Side-chain swaps in a minibinder against azurin

The target is azurin from Gammaproteobacteria.

Target sequence: MHLQPSRKTLTHAATGVLLMLMSLSAMAACEVQISAPDGLSFDLKELSVERSCGTVKLTFTHTGKLAKNIMGHNWVLSKAADLTGIATDGQKAGLDNDYVKPGDTRVLAFTKIIGGGESTSINFSLEGLRESEYTYFCSFPGHWAIMKGLLKIN

Starting binder: QGFDFAALAAAEGMSGAEYLRYILRELKPEIDYLEDVKREFPDSPEAEPIEFQIENFKRVYKKAAEELKKQ

Here is the predicted structure of the unmutated complex.
């Protein structure tokens, strides 16, 4: 057997395995999870996604037991410079609007306010998000002073 | 505004007393933390919303403590 199919097969198999591993990594980076407890913190201070994802699925979980009017949390994405304006206008919008002003164009993506034991998911587009870093925060009154982190787009 | 602690406890599969004790245990350190942040950054744009949250947590804490005494 001098056709050496093993060399060409191994080369193509190694290339195929490498491409599959790279594809799995890209898909894994396109679905992200983050949580917050009955406390003023996210479990992660940073999230990373690949620009090639196009669309990101974010799953947010409240791991506590307190009701959303006591210790409610959401996940709000914006430019860092817009955080304070979004949050102060969100406070006026009230809990019934998830502490996000309806139609606020500075808000790039957001989840509803959830309470303990709840989970929620959103999909948002990276199209038009031209910066490499954005800020996420909880817009619940008082939480946004502390509960914030970075979304990095690689 | 008002809190139906018994209904909130039931939603979590807890007794009323268990849920009231849970509120006291979880809110106290958060109140203390926010008081520290307010003291360190009194002139920041975050100072007013931090004060608002302290007041809300203290109100919930006080009501939970009063209700627990009735248990």

Nothing here is measured: all structures and binding effects are computational predictions.

Mutant 1 combines E12P, in helix 1, with E46D, in helix 3. Binder Glu12 rests against target Lys65, and Glu46 against target Trp144 and Ala145. With both swaps, the predicted verdict is impaired binding, so the starting design remains the baseline. Asp46 forms a salt bridge with target Lys148 but leaves Trp144. Target Lys65 loses both its contact with position 12 and its backbone hydrogen bond from binder Tyr19. Proline may also disturb the helix, though either swap could be responsible.

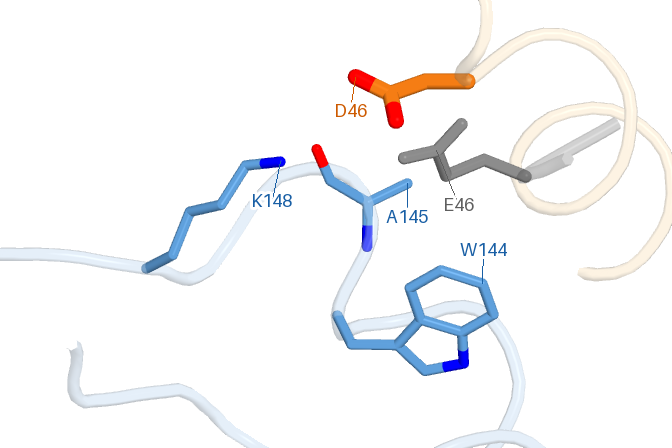
E46D beside target Trp144, Ala145 and Lys148, with the old side chain gray, the new one orange and target residues blue. The close-ups each come from a single predicted structure, whose polar contacts are dashed; a bond that most other predictions lack is treated as absent in the text.

Mutant 2 is P49A, at a helix 3 proline touching target Trp144. This swap is a predicted improvement and becomes the baseline. Alanine keeps the same contact, so the benefit may come from a more regular helix.

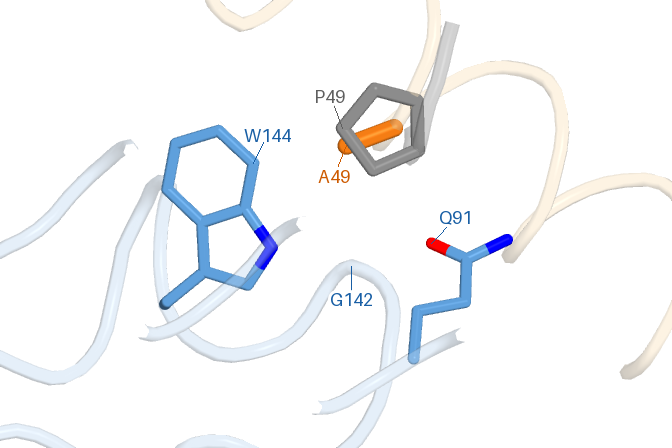
P49A with target Gln91, Gly142 and Trp144.

Mutant 3 pairs E46K and F52A in helix 3. In the baseline, Glu46 touches target Trp144 and Ala145 and forms a salt bridge with Lys148, while Phe52 meets target Gln91 and Pro141. The model suggests weaker binding, and neither swap is kept. Lys46 retains Trp144 but brings positive charge near Lys148, and Ala52 has no steady contact. Repulsion and lost packing may both contribute.

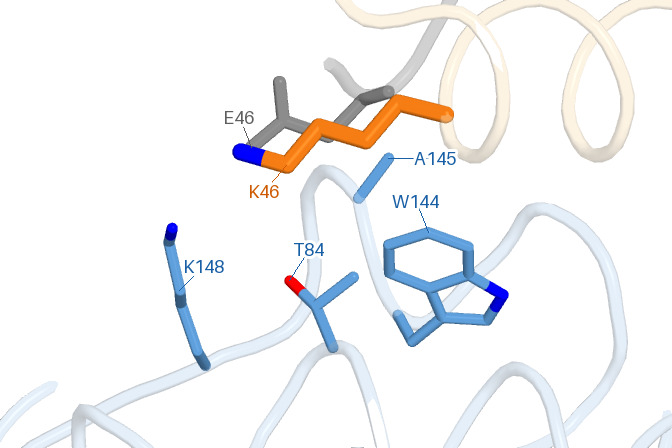
E46K with target Trp144, Ala145 and Lys148.

Mutant 4, L34W, replaces a helix 2 leucine lying against target Leu40. Per the model, it lowers affinity sharply, and the baseline stands. Tryptophan reaches target Leu40 and Ile146, but binder Tyr33 loses Ile146 and binder Glu30 loses its hydrogen bond to the Leu40 backbone. The large ring probably crowds its neighbors.

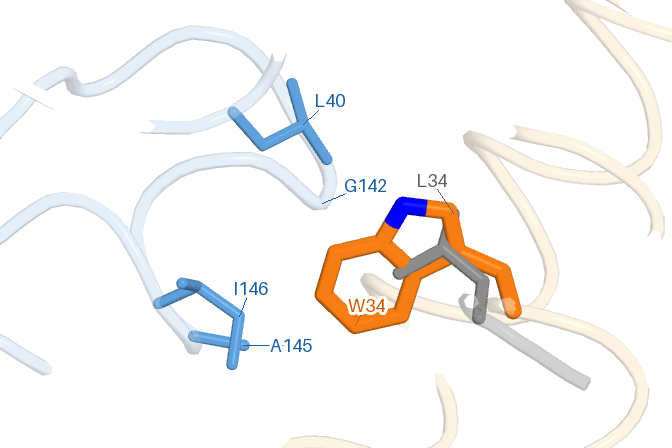
L34W with target Leu40, Ala145 and Ile146.

Mutant 5 makes L27D and L34F in helix 2, where the leucines touch target Ile70 and Leu40, respectively. The computed verdict is severe impairment, and both are dropped. Neither new residue holds a steady contact, and the interface shifts, again losing binder Glu30's hydrogen bond. A charge beside nonpolar Ile70, a ring at 34, or both may fit poorly.

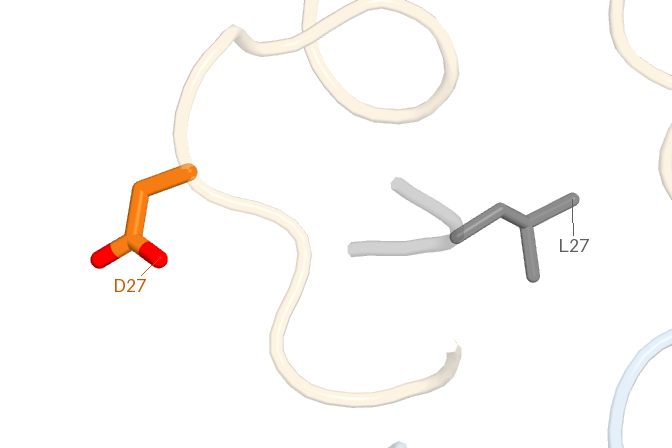
L27D, with the old binder laid onto the new pose and no target residue close enough to draw.

Mutant 6 is L34I, at the same leucine facing target Leu40. This is a neutral change for predicted binding, so leucine stays. Isoleucine keeps Leu40 and adds target Ile146, which binder Val37 also reaches. The site seems to tolerate an aliphatic residue of the same size.

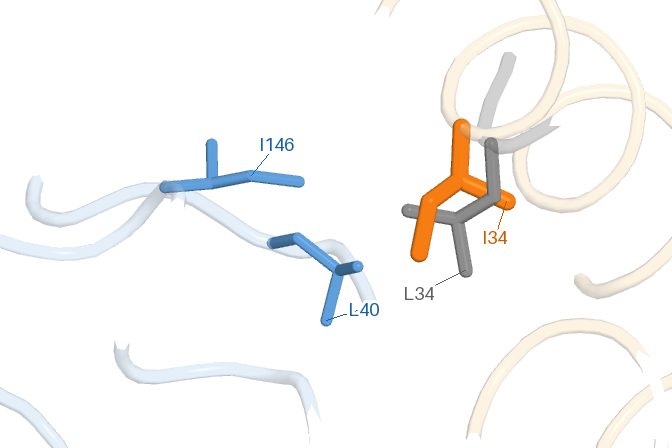
L34I with target Leu40 and Ile146.

Mutant 7, F3L, alters a binder loop residue touching target Asn69 and Ile70. It is expected to bind about as well, and the baseline is unchanged. Leucine keeps only Ile70, but a new backbone hydrogen bond from binder Gly2 to Asn69 may compensate.

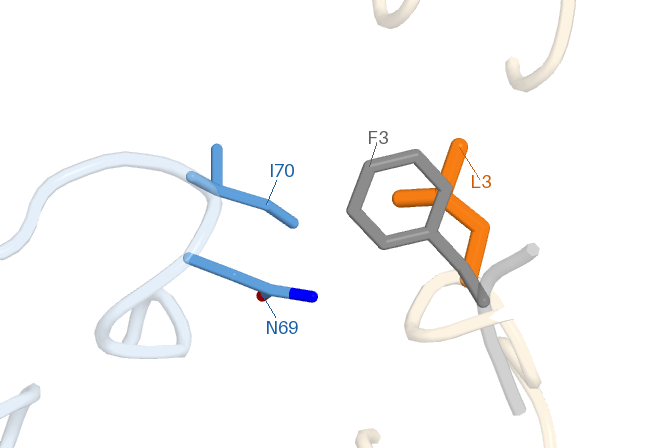
F3L with target Asn69 and Ile70.

Mutant 8 combines E26L and A49V. Binder Glu26, in helix 2, sits near the like charge of target Asp38, and Ala49 touches target Trp144. Modelled affinity falls steeply, and the pair is discarded. Leu26 meets Asp38 and Val49 keeps Trp144, but binder Glu30 loses its hydrogen bond and binder Gln53 its packing against target His143. Branched valine may suit this helix poorly, although its effect is not isolated.

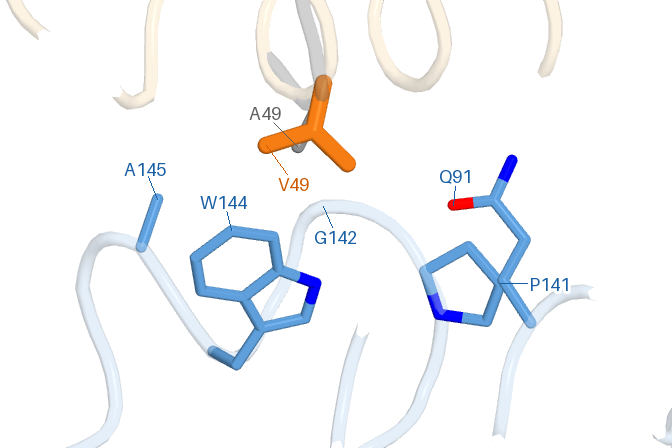
A49V with target Pro141, Gly142 and Trp144.

Mutant 9, F52R, replaces the ring against target Gln91 and Pro141. The predicted verdict is much poorer binding, so phenylalanine stays. Arginine only grazes Gln91, suggesting a cost to leaving Pro141 when nothing else in the sequence changes.

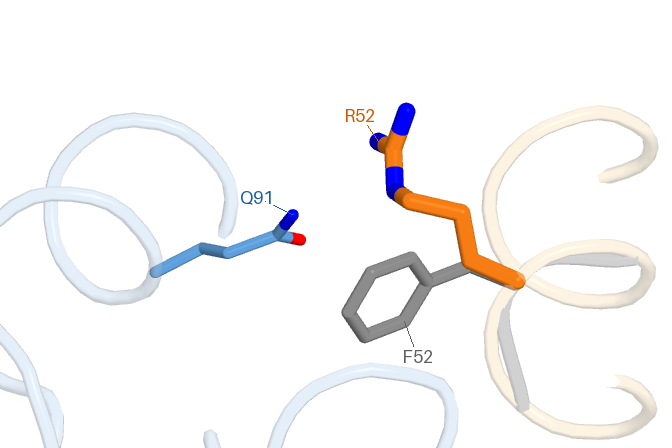
F52R near target Gln91, with the old binder laid onto the new pose.

Mutant 10 repeats F52R alongside V60I, at a helix 3 valine touching target Ile70. Together they are neutral for computed binding, and the baseline holds. Arg52 still only brushes target Gln91, Ile60 keeps Ile70, and binder Leu34 gains target Ile146. V60I apparently offsets the arginine penalty, but the contacts do not clearly explain how.

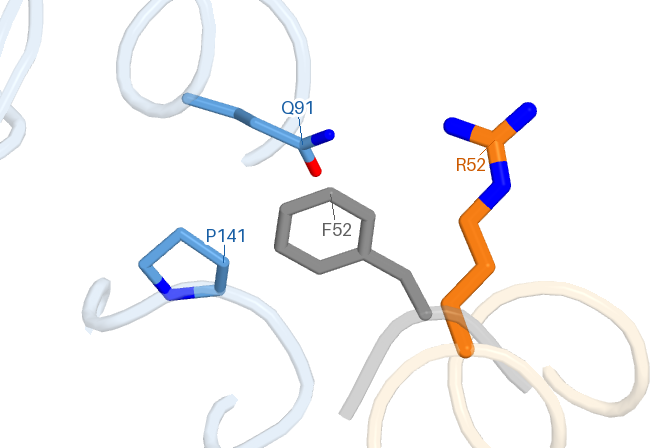
F52R with target Gln91 and Pro141.

Mutant 11 is Y22K in helix 2. The tyrosine hydrogen-bonds to target Asp38 and lies against Asp38, Lys65 and Leu66. The mutant is expected to bind far worse and is set aside. Lysine forms a salt bridge with Asp38 and still touches the other two. It probably replaces the ring's broad surface poorly, while adding positive charge near target Lys65.

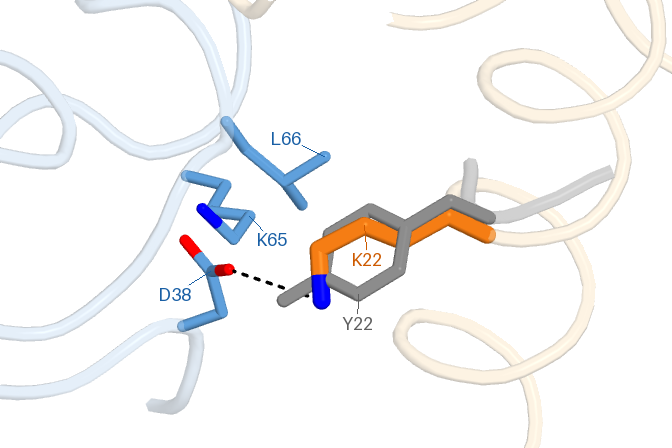
Y22K with target Asp38, Lys65 and Leu66.

Mutant 12 pairs L27F and Q53F. Binder Leu27 touches target Ile70. Gln53, in helix 3, contacts target Gly142 and hydrogen-bonds to His143 and the Pro141 backbone. Per the model, affinity probably drops greatly, and neither is retained. No reliable pose emerges, so lost hydrogen bonds and excess bulk are only possible explanations.

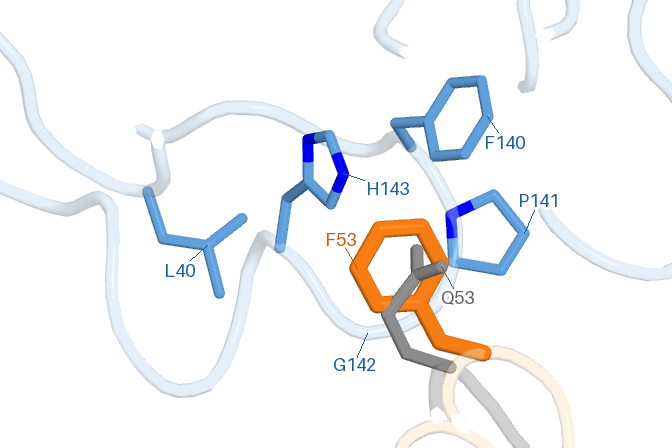
Q53F with target Pro141, Gly142 and His143.

Mutant 13 makes I23A and F57R. Ile23, in helix 2, grazes target Leu66 and Ile70, while Phe57, in helix 3, sits against target Leu40 and Met71. The prediction is a large impairment, leaving the baseline in place. The binder cannot be placed with confidence. Charge on a nonpolar patch, or a weakened binder core, could be responsible.

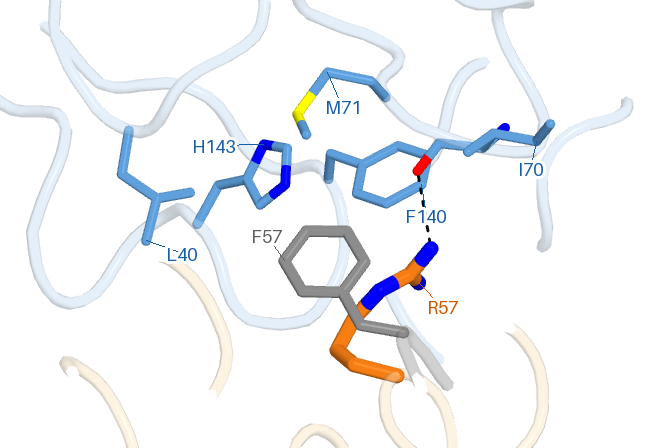
F57R with target Leu40, Ile70 and Met71.

Mutant 14 combines E30D and V60L. Binder Glu30 touches target Gly39 and hydrogen-bonds to the Leu40 backbone, and Val60 meets target Ile70. The pair is a major predicted setback and is dropped. Asp30 only skims the target. Leu60 keeps Ile70, but binder Phe3 loses target Asn69, and binder Tyr19 its hydrogen bond to target Ala67. Shorter reach at 30 or altered shape at 60 may unseat the binder.

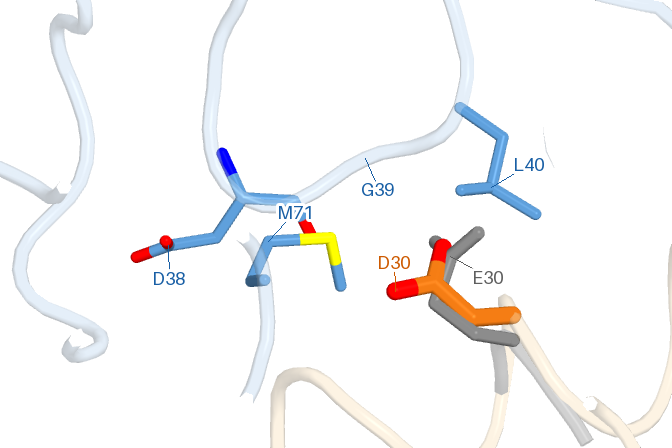
E30D with target Asp38, Gly39, Leu40 and Met71.

Mutant 15 makes E12F and E26I, replacing the glutamates beside target Lys65 and Asp38, respectively. It is predicted to bind better and becomes the baseline. Phe12 spans target Lys65, Gly116 and Gly117, and Ile26 rests against Asp38. Binder Ala49 gains target Pro141 and a backbone hydrogen bond with Gly142, while the bonds to target Ala67 and Leu40 disappear. Broader packing and relieved repulsion plausibly outweigh those losses, though neither swap can be credited alone.

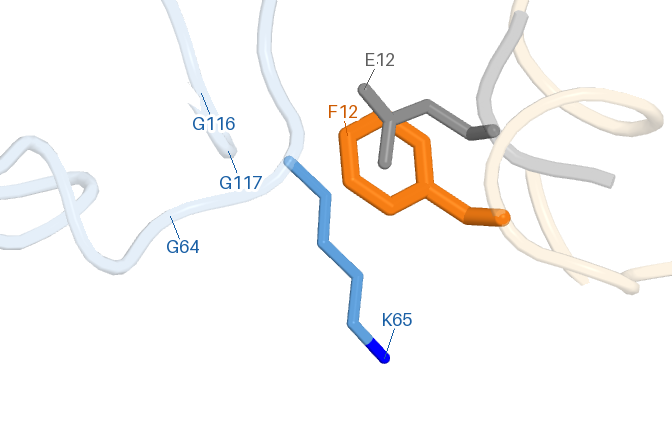
E12F with target Lys65, Gly116 and Gly117.

Mutant 16 pairs F3Y and I50N. Binder Phe3 now touches only target Ile70, and Ile50, in helix 3, touches target Ala145. Per the model, the pair boosts affinity, making it the baseline. Tyr3 reaches target Asn69 as well as Ile70, binder Met14 gains target Lys65, and Asn50 just brushes target Gly142. Binder Leu34, Ala49 and Gln53 give up some interactions, so the contacts explain the gain only partly.

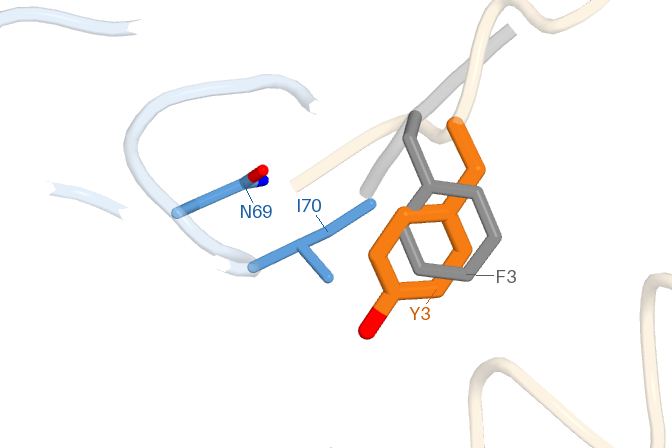
F3Y with target Asn69 and Ile70.

Mutant 17 combines F52E and F57Y. In this baseline, Phe52 lies against target Pro141, and Phe57 against target Ile70 and Met71. The computed verdict is much weaker binding, and neither swap is kept. Glu52 hydrogen-bonds to target Gln91 and Tyr57 to target His143, but the earlier packing is gone. The polar bonds probably cannot repay that loss.

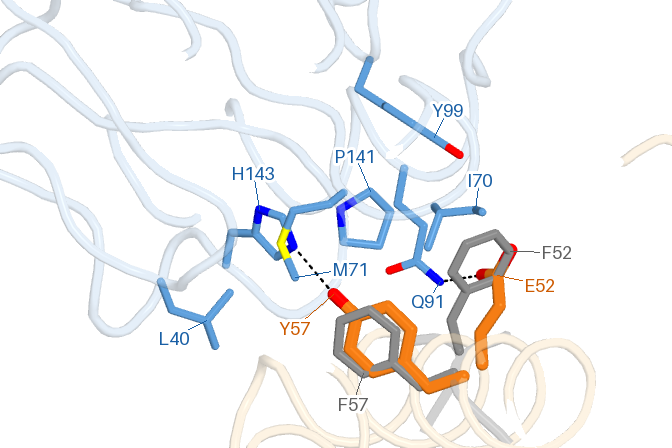
F57Y and F52E with target Ile70, Met71, Gln91, Pro141 and His143.

The best design is mutant 16, carrying F3Y, E12F, E26I, P49A and I50N. It is predicted to bind far better than the start, with a confidently modelled interface.

Final binder: QGYDFAALAAAFGMSGAEYLRYILRILKPEIDYLEDVKREFPDSPEAEANEFQIENFKRVYKKAAEELKKQ

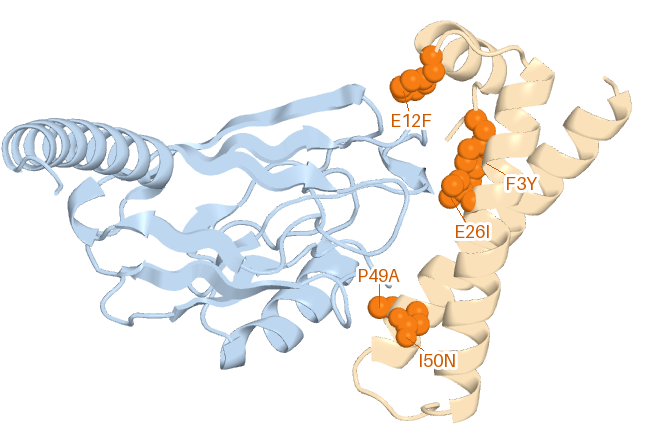
The final complex, with the target pale blue, the binder pale orange and side chains that differ from the start as orange spheres.

The predictions favor a binder that covers this largely loop-built site with fitted nonpolar side chains and a few polar anchors. Binder Tyr19 hydrogen-bonds to the target Lys65 backbone, Tyr22 to target Asp38, Gln53 to target Pro141 and His143, and Asn56 to the target Asn69 backbone. Packing comes from binder Phe52 on target Pro141, Phe57 and Val60 around target Ile70, and Tyr33 on target Leu40 and Ile146. Small, helix-friendly alanine suits position 49, leucine or isoleucine suits 34, and glutamate remains at 46 near target Lys148. Binder Phe12 with Ile26, and Tyr3 with Asn50, are favored as pairs.

The predictions disfavor aromatic bulk at 34, lysine at 22 and, in most settings, replacing Phe52. Paired swaps also caution against proline at 12, positive charge at 46, valine at 49, shortening Glu30, and replacing Leu27, Gln53 or Phe57. A new salt bridge or hydrogen bond is generally not favored when it costs existing packing.